The target is 16S rRNA (guanine(966)-N(2))-methyltransferase RsmD, from bacteria.

Target sequence: MRIIAGRFRGRTLAAPKTGAVRPTADRVREAVFSILGERVVGSRVLDLFAGTGALGLEALSRGARCAVFVDSHRPSVALIRANLERCGVRPPEGEVLVLSAAAAIFRLAFQSRLFDLIFMDPPYGKGWIGKTLALLEPISAPDALVVAEHHEHDPVTEPFPPWQIADRRRYGTVAVTFFRRGGDLSGNL

Starting minibinder sequence: MDDDDDDDDDGDSSDDKRRLFRMFSLALKILEILSESDDDDDGLWEFAKPMLKKYKRRLRELR

Backbone model:
């Protein structure tokens, strides 16, 4: 597993020994960041189910302003911290929250934090994408984009207000759905 | 006891009140999710309870 582009390009990231899935992770990450393009530059990034931190670190490598990495699984937190160190990323550029996604969202909202890019790769098949989207508005910038990785069979079905599906891509059994804030709020941005 | 919080900030702007209301709404959504299961997701209840208590008291003060 490697950082694909940007200032950390080619850095090898620590990965879990039990890597249940992985061979397509670099390809999916490359495709996602190709779609995101210049949106990454200067963005405030939230990686809600960070795992190894690869998504947030790729964003930082490509010019994101800062990234917050959230994971409640202690072995994952250890990998995130090791990978931040491998890339020389320190607070406030990279920040780790050892919390569930919902607890992290609550804390970040209490701190009046806003994010431009929000990644989520929750456990499959439990409706966590919809549940998490329901909580995100208070920490979402008006032009925020949410990038959700899920199984192709998971019913990421209708838009969940204020979120609307902006794009969806499939990479084998993995799907990535992009959500943006819906409703043209041009009157009061 | 109703004097268990030291909160006498008068809410110096409507933006602060709107932000507090949004936090209250977020806490309610989280508590609804938790009430449907026995999982206390990393002490989410402990983050949400003080905010709900504070907001409830302020609502009483507004009549």
């Amino acid at each position: 597993m490697r950082i694909i582009a940007g200032r950390f390009r080619g850095r090898t990231l620590a990965a879990p020994k039990t890597g249940a899935v992985r061979p397509t992770a670099d390809r999916v990450r490359e495709a996602v960041f190709s779609i995101l393009g210049e949106r990454v530059v200067g963005s405030r990034v939230l990686d809600l189910f960070a795992g190894t931190g690869a998504l947030g670190l790729e964003a930082l490598s490509r010019g994101a302003r800062c990234a917050v990495f959230v994971d409640s699984h202690r072995p994952s937190v250890a990998l995130i911290r090791a990978n931040l160190e491998r890339c020389g990323v320190r607070p406030p550029e990279g920040e780790v929250l050892v919390l569930s996604a919902a607890a992290a969202i609550f804390r970040l909202a209490f701190q009046s934090r806003l994010f431009d890019l929000i990644f989520m790769d929750p456990p499959y098949g439990k409706g966590w994408i919809g549940k998490t989207l329901a909580l995100l508005e208070p920490i979402s910038a008006p032009d925020a984009l949410v990038v959700a990785e899920h199984h192709e069979h998971d019913p990421v079905t209708e838009p969940f207000p204020p979120w609307q599906i902006a794009d969806r891509r499939r990479y084998g059994t993995v799907a990535v759905t992009f959500f943006r804030r819906g409703g043209d709020l041009s009157g009061n941005l | 006891m109703d004097d268990d919080d030291d909160d006498d900030d008068d809410g110096d702007s409507s933006d602060d009140k709107r932000r507090l209301f949004r936090m209250f709404s977020l806490a309610l959504k989280i508590l609804e999710i938790l009430s449907e299961s026995d999982d206390d997701d990393d002490g989410l209840w402990e983050f949400a309870k003080p905010m709900l208590k504070k907001y409830k008291r302020r609502l009483r003060e507004l009549r």

All structures and effects on binding described here are computed predictions, not measurements.

If you make R19F+A48L in this binder, predicted binding to the target goes up sharply. The starting design has no reliable placement on the target. In the variant, Phe19 on the binder's first helix rests against target Phe110, and Leu48 on its second helix meets target Phe106. Replacing a charged side chain and a very small one with larger hydrophobic groups probably lets the helices cover these aromatic rings together, though neither edit can be credited alone. This variant becomes the current lead.

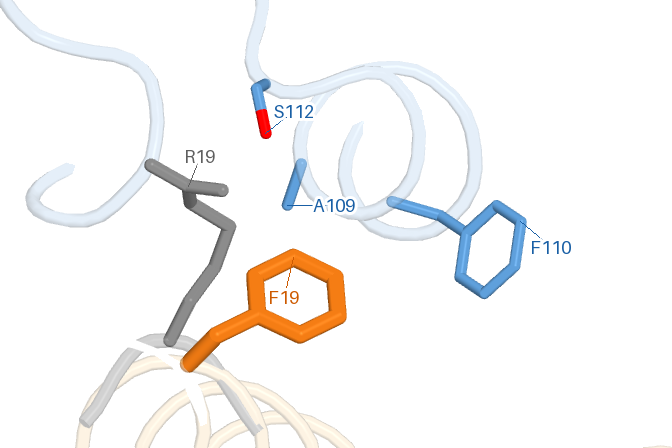
R19F is shown with the old side chain in gray, the new one in orange, and target Ala109, Phe110 and Ser112 in blue. Only one of the repeated predictions is pictured each time, with dashes for its possible hydrogen bonds; some don't hold up in repeat predictions, and the text doesn't count them.

The predicted affinity for M23F is severely compromised. In the current lead, Met23 of the first helix lies among target Phe106, Ala109 and Phe110; with phenylalanine there, the binder cannot be placed with confidence. Both side chains are hydrophobic, so the likely difficulty is shape: flexible methionine can bend into a space that a rigid ring may not fit. The edit is dropped.

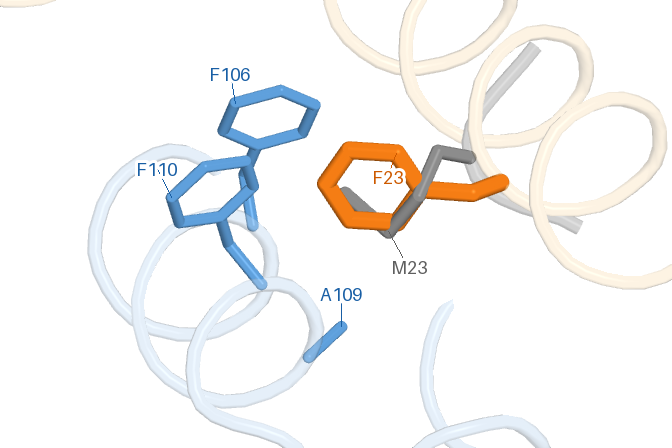
M23F is shown beside target Phe106, Ala109 and Phe110.

Assuming the binder acquires D42M+G43P+L52P+Y55H, all in its second helix, the complex is expected to be much less stable. Binder Asp42 hydrogen-bonds to target Ser100, whereas Met42 only grazes target Trp128. His55 loses the light contact that binder Tyr55 has with target Phe106 and Phe110. Positions 43 and 52 hold no lasting contact before or after, but proline lacks the backbone NH that a helix needs and may distort this one. Consistent with that, the binder shifts, its Leu44 leaving target Ala102 and Ala103 and its Phe47 leaving target Phe106. The current lead stands.

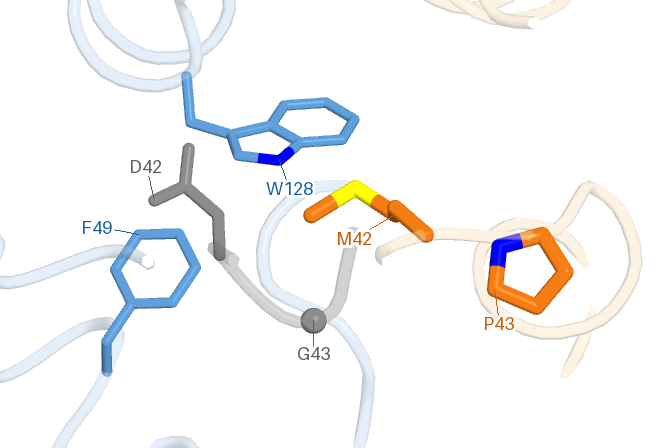
D42M+G43P is shown with target Phe49 and Trp128, the old binder overlaid on the new pose.

Introduce L44A+L48I and what you get is a decline in predicted binding. On the binder's second helix, Leu44 covers target Ala102 and Ala103, while the shorter Ala44 merely brushes target Ser100. Ile48 still meets target Phe106, as leucine does. Binder Phe47 and Met51 gain contacts with target Ala103 and Phe106, respectively, but the hydrogen bonds from binder Lys29 to target Ala134 and from binder Asp42 to target Ser100 disappear. Lost bulk at position 44 is a plausible cause, although it is not tested alone. Neither edit is kept.

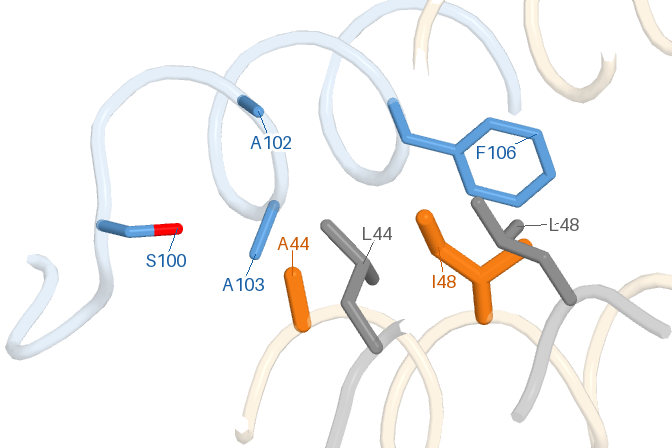
L44A+L48I is shown with target Ser100, Ala102, Ala103 and Phe106.

What L26V+K29N+E36F+Y55F does is greatly reduce predicted binding. In the current lead, Leu26 nestles against target Ile105, Phe106 and Leu135, and Lys29 reaches the backbone of target Ala134. Binder Glu36 skims target Lys131, as binder Tyr55 does target Phe106 and Phe110. The variant has no dependable bound arrangement, so its contacts cannot be read. Valine and asparagine may be too short to reach the old partners, but any of the edits could contribute. All are discarded.

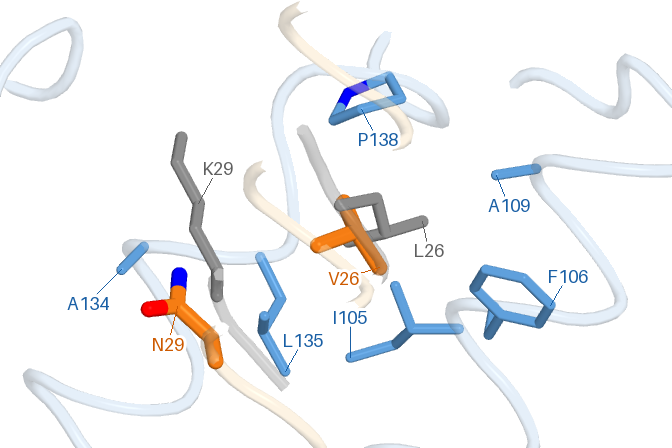
L26V+K29N is shown near target Ile105, Phe106, Ala134 and Leu135.

If you make F19L+M23I, predicted binding goes down steeply. Binder Phe19 and Met23 together cover target Phe110, with Met23 also reaching target Phe106 and Ala109. After the edits, no convincing complex emerges. Leucine gives up the flat aromatic face and isoleucine branches close to the backbone, which suggests that hydrophobicity alone does not satisfy this patch. The current lead is retained.

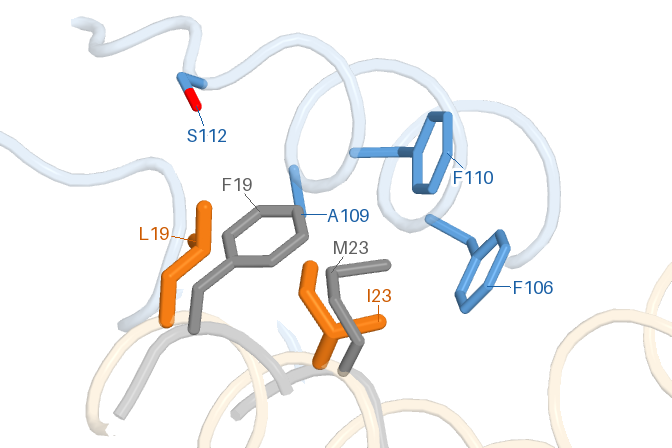
F19L+M23I is shown with target Phe106, Ala109, Phe110 and Ser112.

For F19G+A27G+K29P+F47V, computed affinity is badly compromised. The edits remove the binder ring that meets target Phe110, the lysine that bonds to target Ala134, and the Phe47 ring that lies on target Phe106, which binder Ala27 also touches lightly. The variant's position on the target is uncertain. Besides stripping away contact surface, the glycines and proline may weaken the first helix. None of this is carried forward.

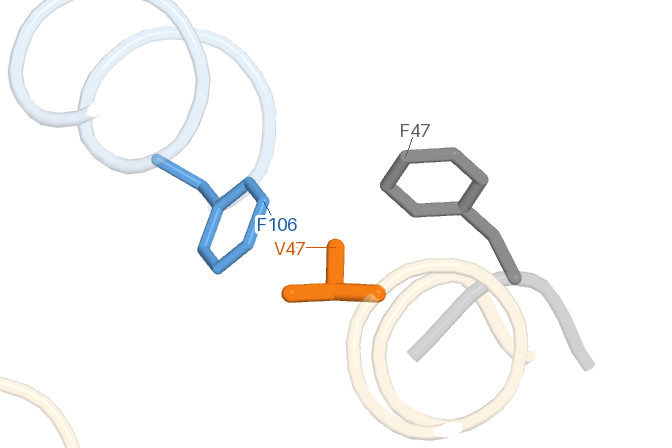
F47V is shown beside target Phe106, the variant overlaid on the earlier design's pose.

Assuming the binder acquires F19L+L26V+D42S+L44V, the modelled complex will be far less stable. Each edit shrinks a contacting binder residue: Phe19 at target Phe110, Leu26 at target Ile105, Phe106 and Leu135, Asp42 at target Ser100, and Leu44 at target Ala102 and Ala103. No trustworthy placement remains, perhaps because the smaller side chains leave gaps along both helices. The variant is set aside.

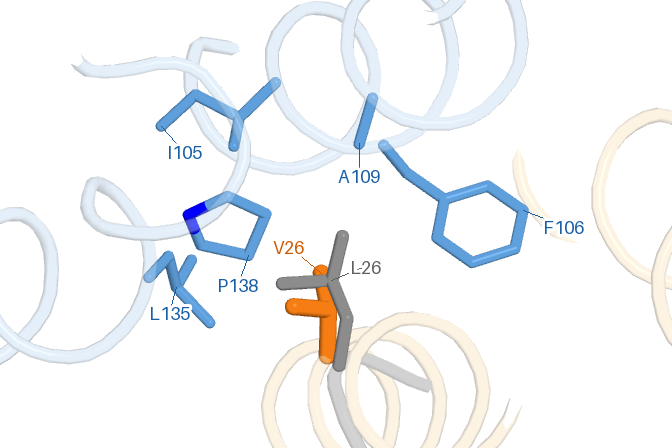
L26V is shown among target Ile105, Phe106, Ala109, Leu135 and Pro138.

Introduce G11S and what you get is no appreciable shift in predicted binding. Position 11 lies in a binder loop, where neither glycine nor serine stays in contact with the target, so the added hydroxyl seems to have little to offer. The current lead keeps Gly11.

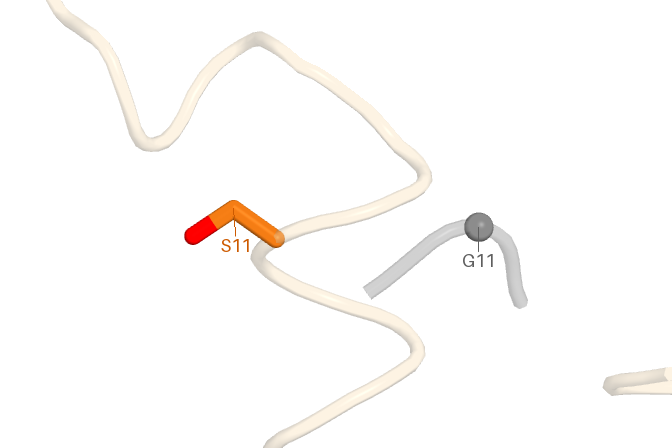
G11S is shown with the old binder overlaid on the new pose and no target residue close enough to draw.

What D42N does, basically, is leave predicted binding as it was. The neutral amide of binder Asn42 does not keep aspartate's hydrogen bonds to target Ser100, but neighboring binder Asp41 now bonds to that serine. Either the neighbor compensates or these bonds contribute little. The edit is not adopted.

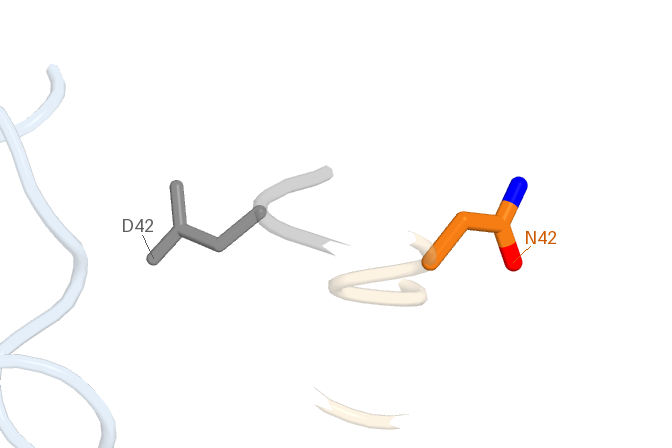
D42N is shown with the old binder superimposed on the new pose and no target residue in drawing range.

If you make D40P, predicted binding goes up. Position 40 sits in the loop between the binder's helices and has no persistent target contact as either residue. Binder Asp42 even loses its hydrogen bonds to target Ser100, so the contacts do not explain the gain. Proline restricts backbone motion and might steady the loop leading into the second helix. This variant becomes the current lead.

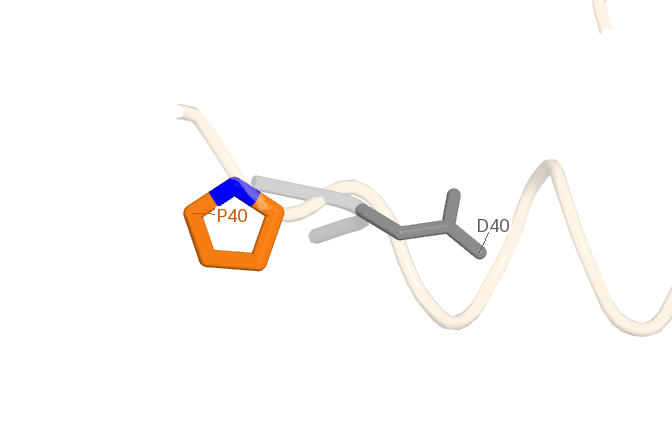
D40P is shown with no target residue near enough to draw.

The predicted affinity for M1N+R22M+F24Y+M51E is improved. Of these binder positions, only 22, on the first helix, consistently meets the target, lying against its Pro138 as either arginine or methionine. An uncharged side chain may suit that nonpolar ring better, but the contact partners are unchanged and the gain cannot be assigned to one edit. All four pass into the current lead.

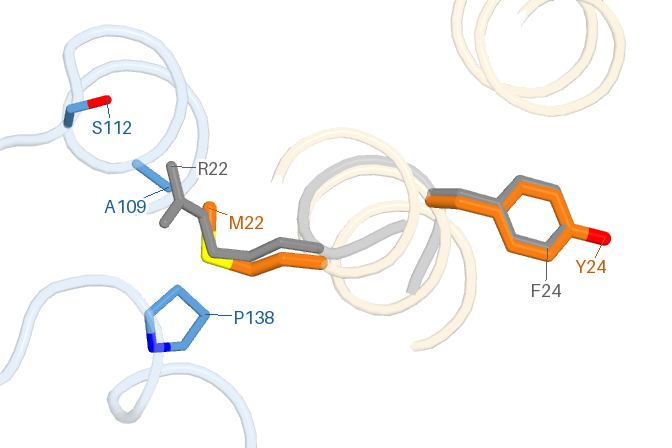
R22M+F24Y is shown with target Ala109, Ser112 and Pro138.

Assuming the binder acquires S35A+E46R, the complex is predicted to be about as stable as before. Position 35 on the first helix and position 46 on the second form no lasting target contact in either design, which may be why even a charge reversal is tolerated. The current lead is unchanged.

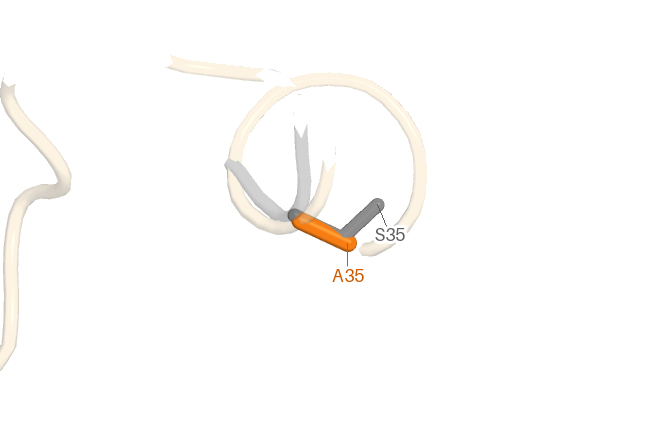
S35A is shown without target residues, none being close enough.

Introduce D10P and you get essentially no shift in computed binding. Neither aspartate nor proline engages the target from this binder loop. The same exchange helps at position 40, so its value evidently depends on where it falls in the chain. The edit is left out.

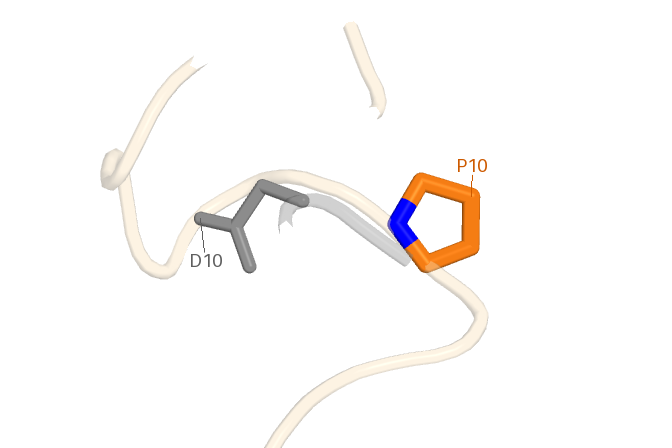
D10P is shown with the old binder laid over the new pose and no target residue nearby.

What G11S+D15R does is leave predicted binding much as it was. Binder positions 11, in the loop, and 15, in the first helix, lack sustained target contacts before and after, so the new positive charge apparently finds no partner there. These edits are not retained.

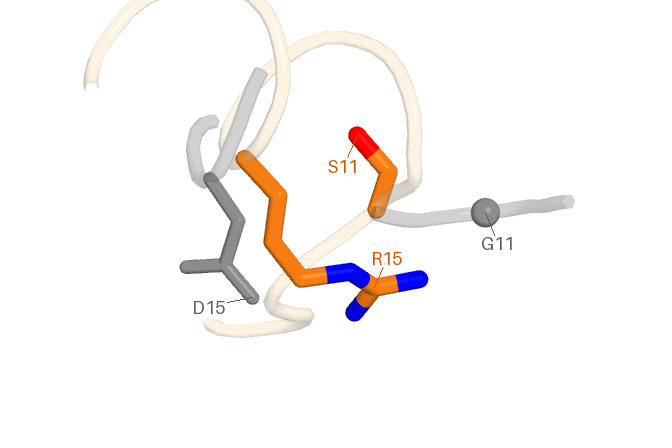
G11S+D15R is shown with no target residue within drawing distance.

The best design overall combines R19F+A48L, D40P and M1N+R22M+F24Y+M51E. It is predicted to bind far better than the starting design, and its interface is modelled with confidence.

Final sequence: NDDDDDDDDDGDSSDDKRFLFMMYSLALKILEILSESDDPDDGLWEFLKPELKKYKRRLRELR

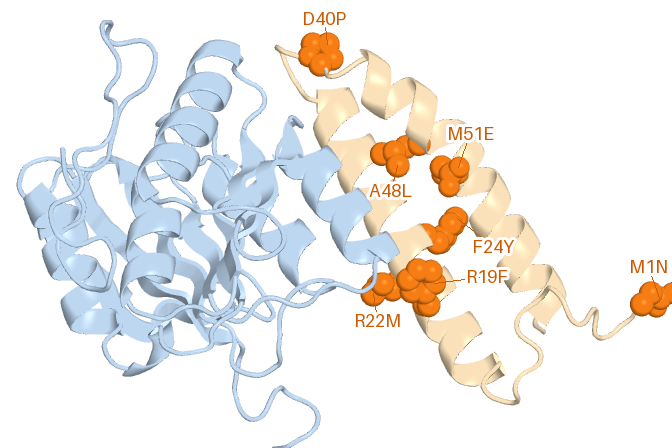
The whole final complex is shown with the target in pale blue, the binder in pale orange, and side chains that differ from the start as orange spheres.

The predictions favor a binder whose two helices lay hydrophobic side chains around target Phe106 and Phe110. On the first helix, that means aromatic Phe19 against target Phe110, flexible Met23 among target Phe106, Ala109 and Phe110, and Leu26 against target Ile105, Phe106 and Leu135. Binder Met22 meets target Pro138. Binder Ile30 and Ile33, never edited, extend the surface over target Leu135, reaching target Ala102 and Trp128, respectively. On the second helix, Leu44 covers target Ala102 and Ala103, while bulky Phe47, Leu48 and Tyr55 gather around target Phe106.

Binder Lys29 adds a hydrogen bond to the backbone of target Ala134, and binder Asp41 bonds to target Ser100, whereas the bonds from binder Asp42 appear dispensable. The predictions also favor proline at loop position 40 and disfavor phenylalanine at 23. On the less direct evidence of combined edits, they argue against shrinking binder residues 19, 26, 44 and 47, and against introducing proline or glycine into the helices.